A small protein that binds an exposed β-strand faces a chemical problem. Backbone amides along the strand's edge need hydrogen-bond partners once water is displaced, while the side chains around them, some greasy and some charged, each need a suitable neighbor. The target here, a ParE-like toxin domain from a type II toxin-antitoxin system of Candidatus Gottesmanbacteria, presents such an edge amid helices and loops.

The target sequence is: MYSIQFTNASLRIFKKLPKDVQDQIKKRVVILKDNPLSGEQLKGVFHKFRSLHLSLNGVSYRVIYQVLPKVNTVIIFLADKRENIYKRLETQIS

The starting design is a 90-residue minibinder: SAKDFAAYGVSLEELLANPNAEAKPSEDPALVKEAFLEPLKLLLSMRKAGRISSKRMRDRIREMIEAAPGLTPKEIAELAEQAKADVAAQ

Folding the sequences together gives this model.
Amino acid sequence: MYSIQFTNASLRIFKKLPKDVQDQIKKRVVILKDNPLSGEQLKGVFHKFRSLHLSLNGVSYRVIYQVLPKVNTVIIFLADKRENIYKRLETQIS
Amino acid sequence: SAKDFAAYGVSLEELLANPNAEAKPSEDPALVKEAFLEPLKLLLSMRKAGRISSKRMRDRIREMIEAAPGLTPKEIAELAEQAKADVAAQ
Repeated sequence: MYSIQFTNASLRIFKKLPKDVQDQIKKRVVILKDNPLSGEQLKGVFHKFRSLHLSLNGVSYRVIYQVLPKVNTVIIFLADKRENIYKRLETQIS
Repeated sequence: SAKDFAAYGVSLEELLANPNAEAKPSEDPALVKEAFLEPLKLLLSMRKAGRISSKRMRDRIREMIEAAPGLTPKEIAELAEQAKADVAAQ
């Protein structure tokens, strides 16, 4: 089973989400402990990242993460509304 | 801040037990190294693709180094060489 870690930057944004969304994201990322490759692989320079997709109350969310097999760890870099992902991915990671 | 970019982490278990848990340095030296290496490879890949300026890349790397818990200058230099080699092989 993989360990799951949130970065400080991802945690700060995550905590601003509605509580019911936070709860659903925590449940969804548990899946990554046994199925770390289940998310959709990103393209281009971000090809080392994967995205989990979920919807709640008509709003689409994304969890951007990277699998680090050498240390048996999944790192959550961003969890936010779909519409914020590309802007934040550009500014937070780069 | 540079602290927020670094590979500090809160485990899912810690977050479930305490919603106010804050990120802390990893106790696993190998994780610290890998968590530094992968963002560095991303920055180099973005620079190679022309998606980030040389100045912005240097500024981000400086921030990562300042926030790197327990990495020596020698270890950082080794990780930088590894990142360059890995990106060149892509």

All structures and outcomes here come from computation, and none has been measured in an experiment. Each candidate makes a change to the working design, the best one so far, and is compared with it.

What does D4A do? Asp4, in the binder's first helix, forms a salt bridge with target Arg12. The candidate scores about level with the working design, which stays as it is. Ala4 gives up the bridge and only grazes target Gln92. The ion pair probably contributes little, as is common when water competes for both charges.

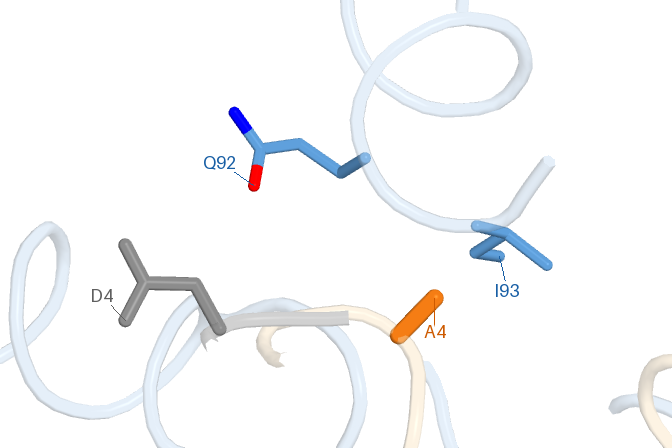
D4A near target Gln92 and Ile93, with the old binder laid onto the new pose, the old side chain in gray, the new one in orange and target residues in blue. Only one of the repeated predictions is pictured each time, with dashes for its possible hydrogen bonds; the text counts only contacts that most of the models share.

How does L12K fare? Leu12, in the binder's second helix, makes a backbone hydrogen bond with target Ile4 and rests against Ile4, Lys26, Val29 and Val30. Predicted affinity decreases sharply, and the model cannot place the binder with confidence. Lysine likely suffers from bringing a charge into a largely nonpolar patch, next to a target lysine.

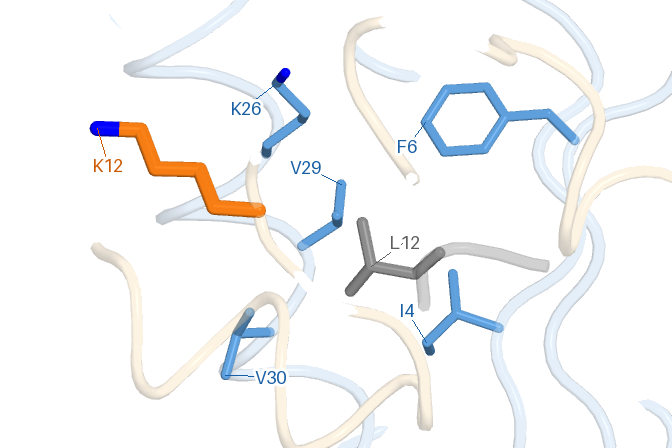
L12K laid onto the earlier design's pose, with target Ile4, Phe6, Lys26, Val29 and Val30.

What about L31A? Leu31, in the binder's third helix, lies against target Val71 and Thr73. The calculation strongly disfavors this change and finds no reliable binding geometry. Alanine is presumably too short to cover those residues, which suggests that this end of the helix depends on leucine's reach.

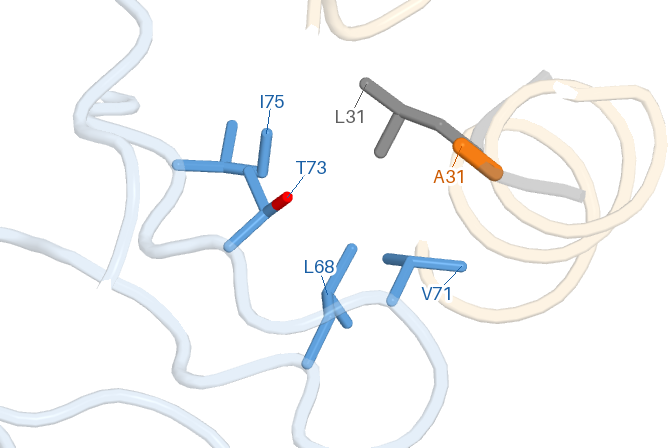
L31A with target Leu68, Val71, Thr73 and Ile75.

What happens with V10A? Val10 sits in the binder's strand, pairing its backbone with target Phe6 and touching target Leu11. The candidate scores below the working design. Ala10 keeps both interactions, so the contacts alone do not explain the drop. It may fill the space less well, and alanine is also a poorer strand former than valine.

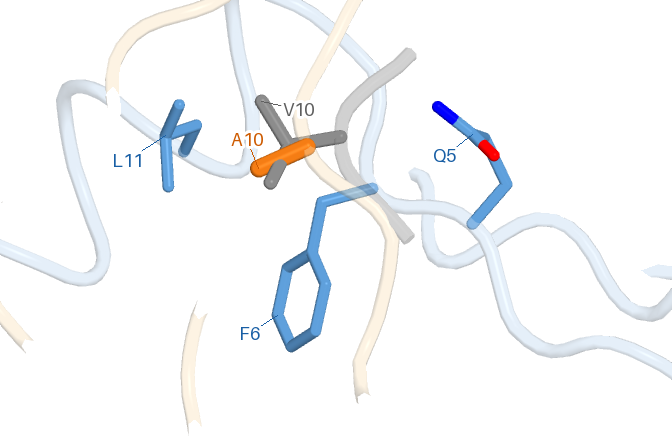
V10A with target Gln5, Phe6 and Leu11.

And V10F? This puts an aromatic ring in place of the same valine, beside target Phe6 and Leu11. Predicted affinity falls steeply, and no convincing complex emerges. The ring may be too bulky to fit while the backbones stay paired. Together with the alanine result, this points to a space of closely defined size.

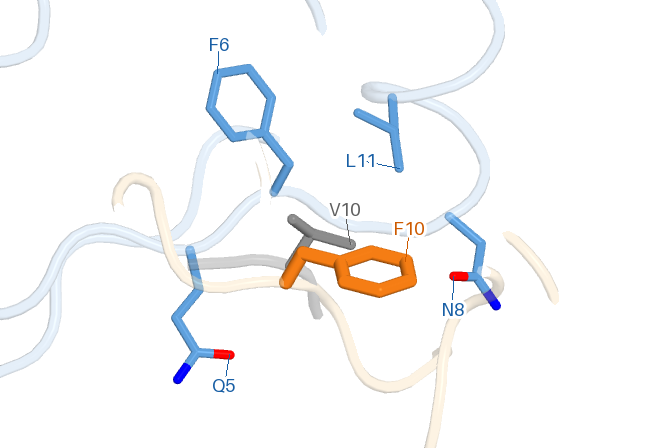
V10F with target Gln5, Phe6, Asn8 and Leu11.

Where does A35Q lead? Ala35, in the binder's third helix, only brushes target Leu68. Predicted affinity increases, and this candidate becomes the working design. Gln35 reaches Ile75 on the target's sheet, although binder Leu42 loses contact with target Val45. The longer side chain probably fills a gap with its methylene groups, while its amide can remain near water.

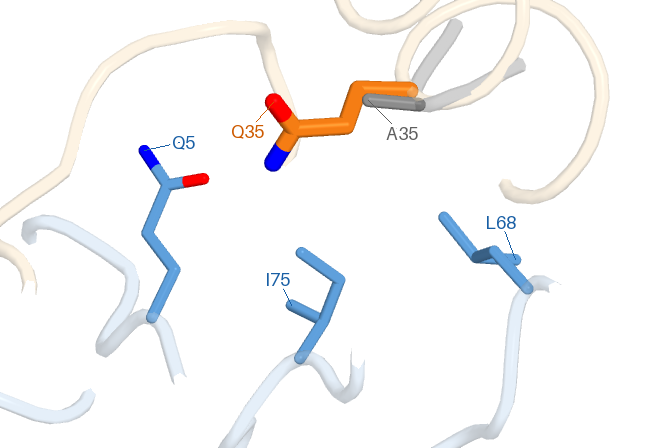
A35Q with target Gln5, Leu68 and Ile75.

What is the effect of L31Y? In the updated design, binder Leu31 rests on target Thr73. The change is disfavored by the calculation, though less severely than alanine was in its own comparison. Tyr31 retains Thr73 and also reaches Ile75, so touching more of the target is no guarantee of improvement. Leucine's branched shape seems to suit this surface better than either a methyl group or a flat ring.

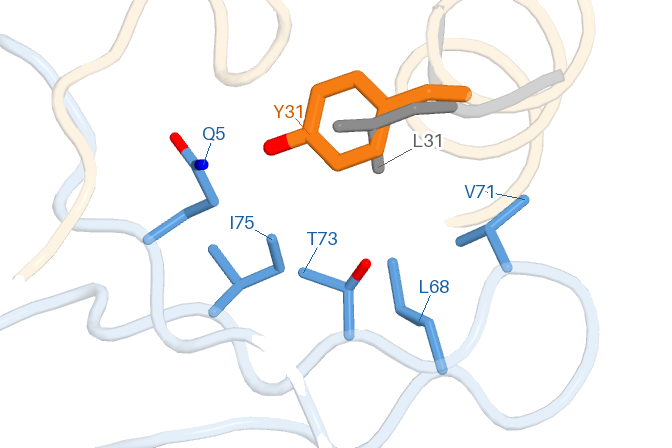
L31Y with target Gln5, Leu68, Val71, Thr73 and Ile75.

How does the calculation treat R56E? Arg56, in the binder's fourth helix, lies against Ser94, the last residue of the target chain. The candidate scores far below the working design, and its placement becomes uncertain. Charge is a plausible cause: the chain's terminal carboxylate and nearby target Glu90 would suit arginine and repel glutamate.

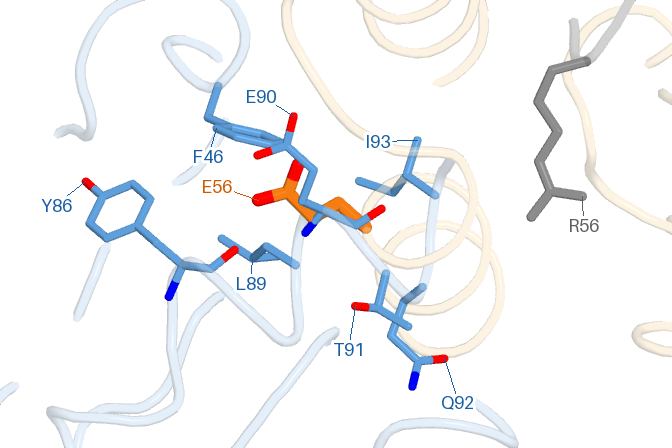
R56E laid onto the earlier design's pose, with target Phe46, Tyr86, Leu89, Glu90, Thr91, Gln92 and Ile93.

What comes of I52Q? Ile52, in a binder loop, makes only glancing contact with target Ser94. Predicted affinity decreases greatly, with no dependable model of the complex. So light a contact hardly accounts for this. Isoleucine may instead help hold the binder's own loop in shape, a job a polar side chain could do poorly.

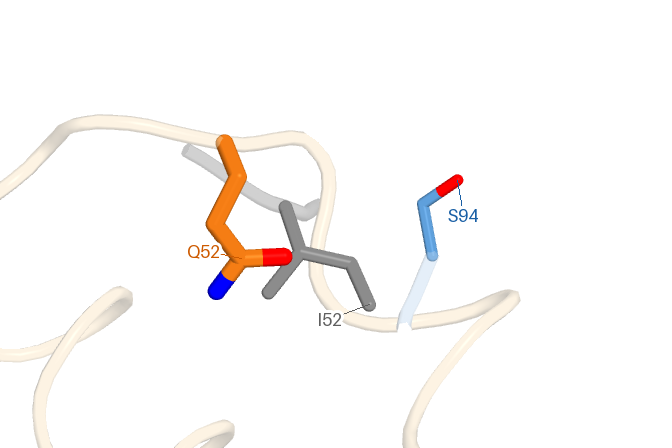
I52Q with target Ser94.

How does L15M compare? Leu15, in the binder's second helix, sits against target Phe6 and Leu11. Predicted affinity is essentially unchanged, and the leucine stays. Met15 keeps those partners and adds target Phe14. Elsewhere, a backbone hydrogen bond to target Lys15 shifts from binder Ala21 to Pro19, and binder Leu42 regains target Val45. Another nonpolar side chain of similar size apparently serves equally well.

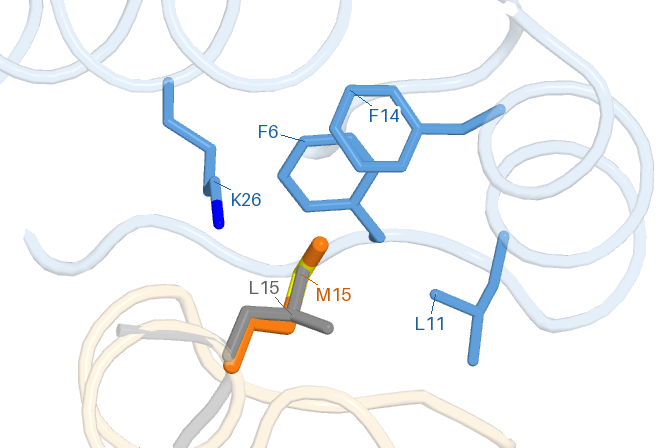
L15M with target Phe6, Leu11, Phe14 and Lys26.

What does A23M bring? Ala23, in a binder loop, is tucked against target Asn8. The calculation strongly disfavors the change. Met23 still touches Asn8, while binder Asp4 loses its salt bridge to target Arg12. That loss alone is an unlikely cause, since D4A made little difference. The longer side chain may crowd the loop and disturb how the binder sits.

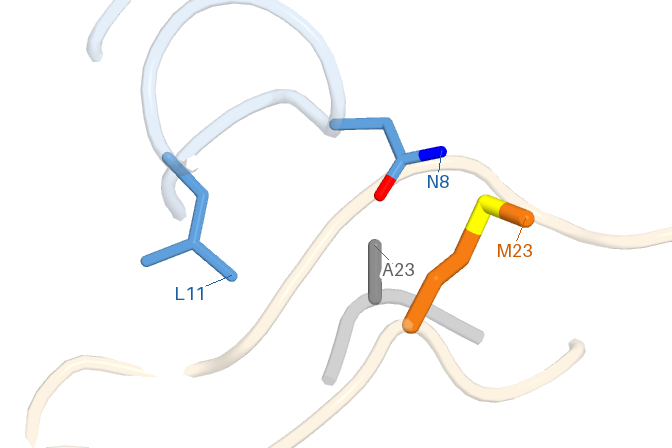
A23M with target Asn8 and Leu11.

What about V10I? This adds a methylene group to the binder valine that pairs with target Phe6 and touches Leu11. The candidate scores below the working design. Ile10 preserves the backbone bond and the Leu11 contact, leaving no obvious explanation. Isoleucine is a good strand former too, so a close fit to valine's shape is the likelier theme at this position.

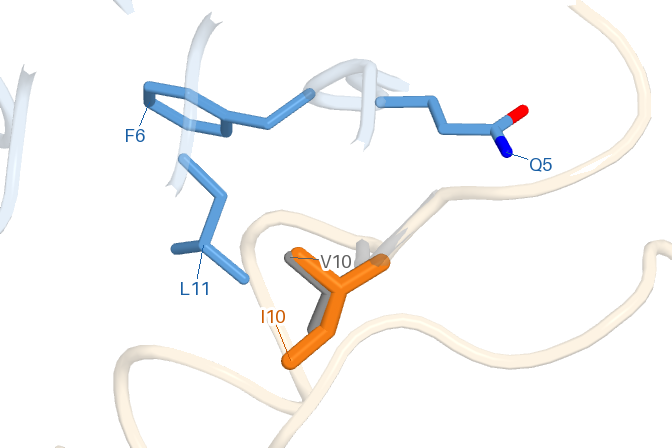
V10I with target Gln5, Phe6 and Leu11.

How does G9V turn out? Gly9, in the binder's strand, skims target Gln5, Phe6, Thr7 and Asn8. The change is favored by the calculation and joins A35Q in the working design. Val9 settles against Gln5 and Phe6. Backbone hydrogen bonds appear from binder Lys3 to target Asn8 and from binder Ser11 to target Gln5, and binder Leu43 meets target Ile93. Binder Glu38 loses its contact with target Leu68, and binder Arg60 its bond to target Ser94. Valine probably both adds surface and steadies a strand that glycine left flexible.

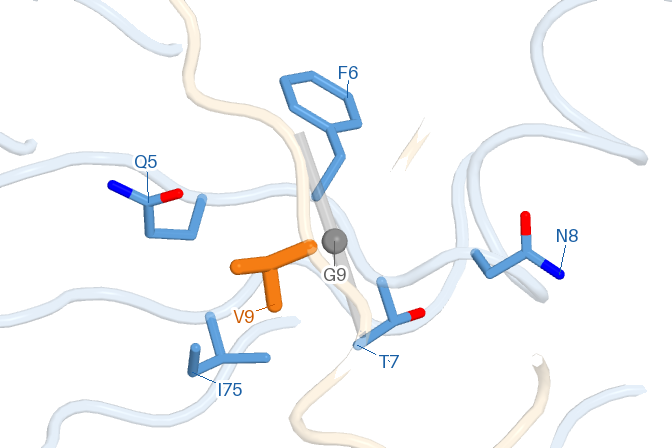
G9V with target Gln5, Phe6, Thr7, Asn8 and Ile75.

What follows from E22K? Glu22, in a binder loop, lies at the fringe of target Leu11. The candidate scores about the same as the working design and is not kept. Lys22 is just as peripheral, though the bond from binder Lys3 to target Asn8 and a contact between binder Met46 and target Ile93 disappear. The side chain probably points mostly into water, where either charge is acceptable.

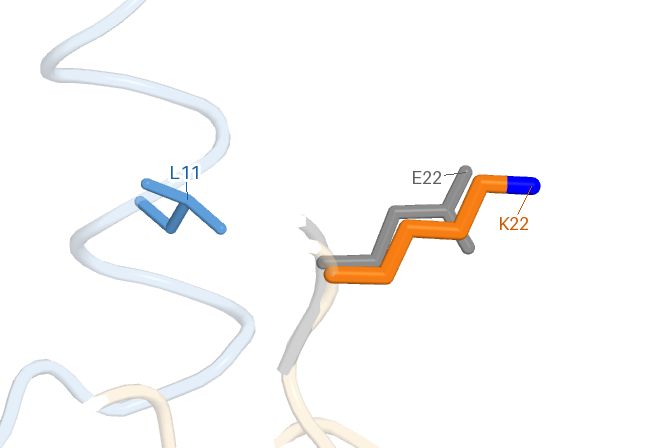
E22K with target Leu11.

What happens with E38G? Glu38, in the binder's third helix, lies against target Gln66 and hydrogen-bonds to it. Predicted affinity decreases. Gly38 has no lasting contact with the target, and binder Lys3, Glu34 and Met46 lose their links to target Asn8, Lys70 and Glu90, respectively. The cost likely combines the missing polar interaction with glycine's tendency to loosen a helix.

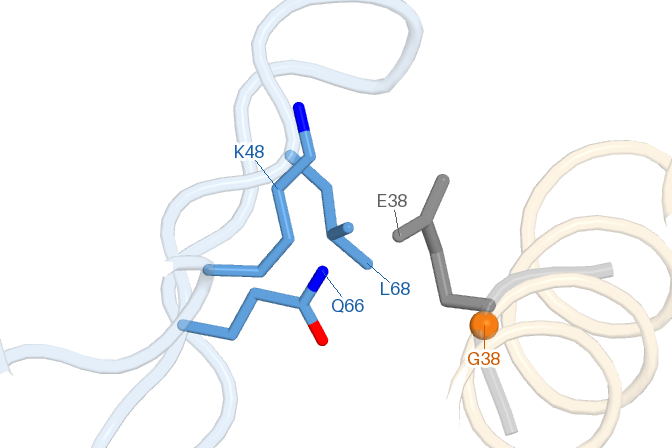
E38G with target Lys48, Gln66 and Leu68.

How does P39Y fare? Pro39, also in the binder's third helix, has no consistent contact with the target. The candidate scores above the working design and replaces it. Tyr39 hydrogen-bonds to the backbone of target Ile93. Farther away, binder Asp4 now rests on target Asn8 and makes backbone bonds with Asn8 and Ala9, while binder Lys3, Leu12 and Leu16 lose their links to target Asn8, Val30 and Lys26, respectively. Tyrosine's reach probably helps secure the target's tail, and removing proline may also regularize the helix; this candidate cannot separate the two effects.

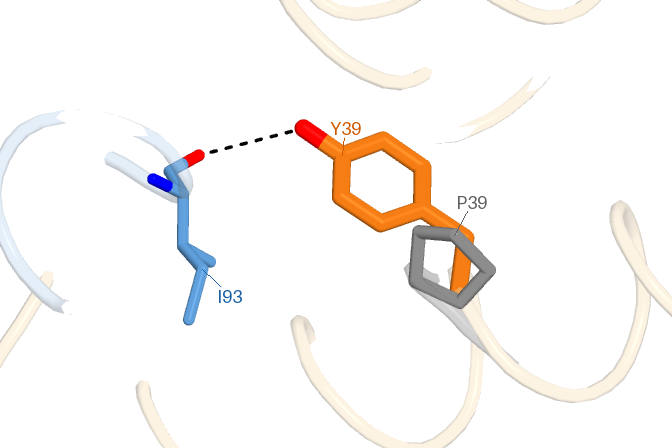
P39Y with target Ile93.

What does L15D do? It places a carboxylate where binder Leu15 meets target Phe6 and Leu11. Predicted affinity drops sharply, and the model settles on no trustworthy arrangement. Aspartate is short and costly to strip of water. Given that methionine was tolerated, the position seems to need nonpolar bulk more than one exact shape.

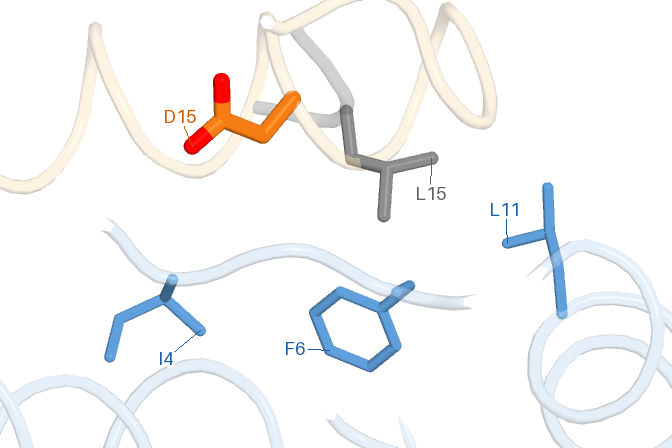
L15D laid onto the earlier design's pose, with target Ile4, Phe6 and Leu11.

And V10R? Binder Val10, still paired through its backbone with target Phe6, gives way to a long, positively charged residue. The calculation strongly disfavors it, and the binding geometry is left unresolved. Arginine probably overfills the space that seems to fit valine so closely, and its charge may be unwelcome near target Leu11 and Arg12.

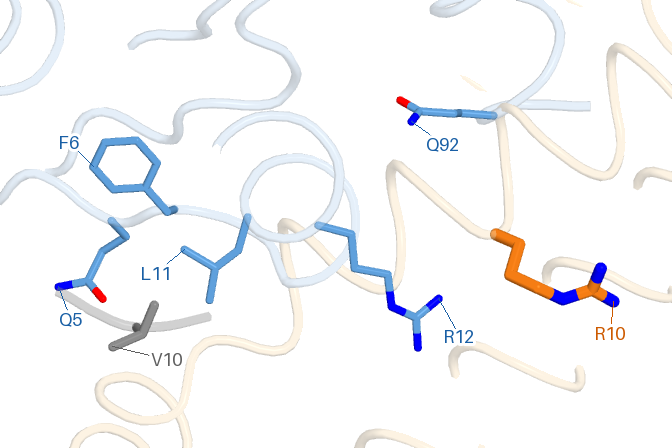
V10R laid onto the earlier design's pose, with target Gln5, Phe6, Leu11, Arg12 and Gln92.

The best design overall carries G9V+A35Q+P39Y. It scores far above the starting design, and its interface is predicted with confidence.

Its sequence is: SAKDFAAYVVSLEELLANPNAEAKPSEDPALVKEQFLEYLKLLLSMRKAGRISSKRMRDRIREMIEAAPGLTPKEIAELAEQAKADVAAQ

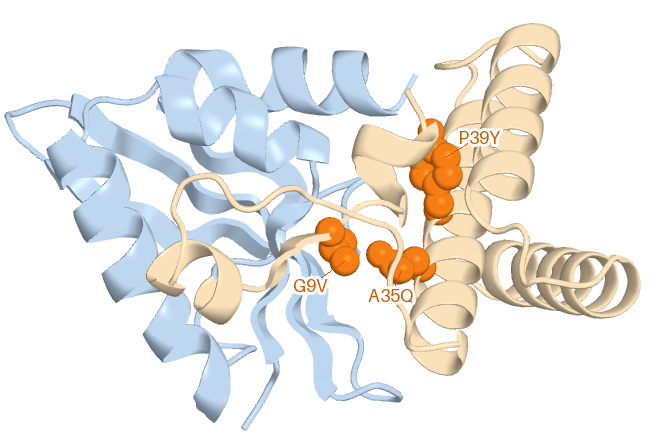
The final complex, with the target in pale blue, the binder in pale orange and the side chains that differ from the start as orange spheres.

For this target, the predictions favor a binder strand paired with the edge around target Gln5 and Phe6, with valine at binder positions 9 and 10. Position 10 is especially selective, as every smaller or larger replacement tried scores lower. Beside the strand, binder Leu12 and a leucine or methionine at position 15 cover the nonpolar patch formed by target Ile4, Phe6, Leu11 and Val29.

Along the binder's third helix, the calculation prefers leucine at 31 against target Thr73, glutamate at 38 bonding to target Gln66, and tyrosine at 39 reaching the backbone of target Ile93. It also favors glutamine over alanine at 35, although the contact with target Ile75 does not stand out in the final model. Near the end of the target chain, it favors keeping binder Ile52 and the positively charged Arg56.

The binder's side chains at 4 and 22 appear to leave some freedom. The predictions argue against charges in the nonpolar patch, an acid facing the target's C-terminus, extra bulk at binder positions 10 and 23, and trimming away the side chains at 31 and 38.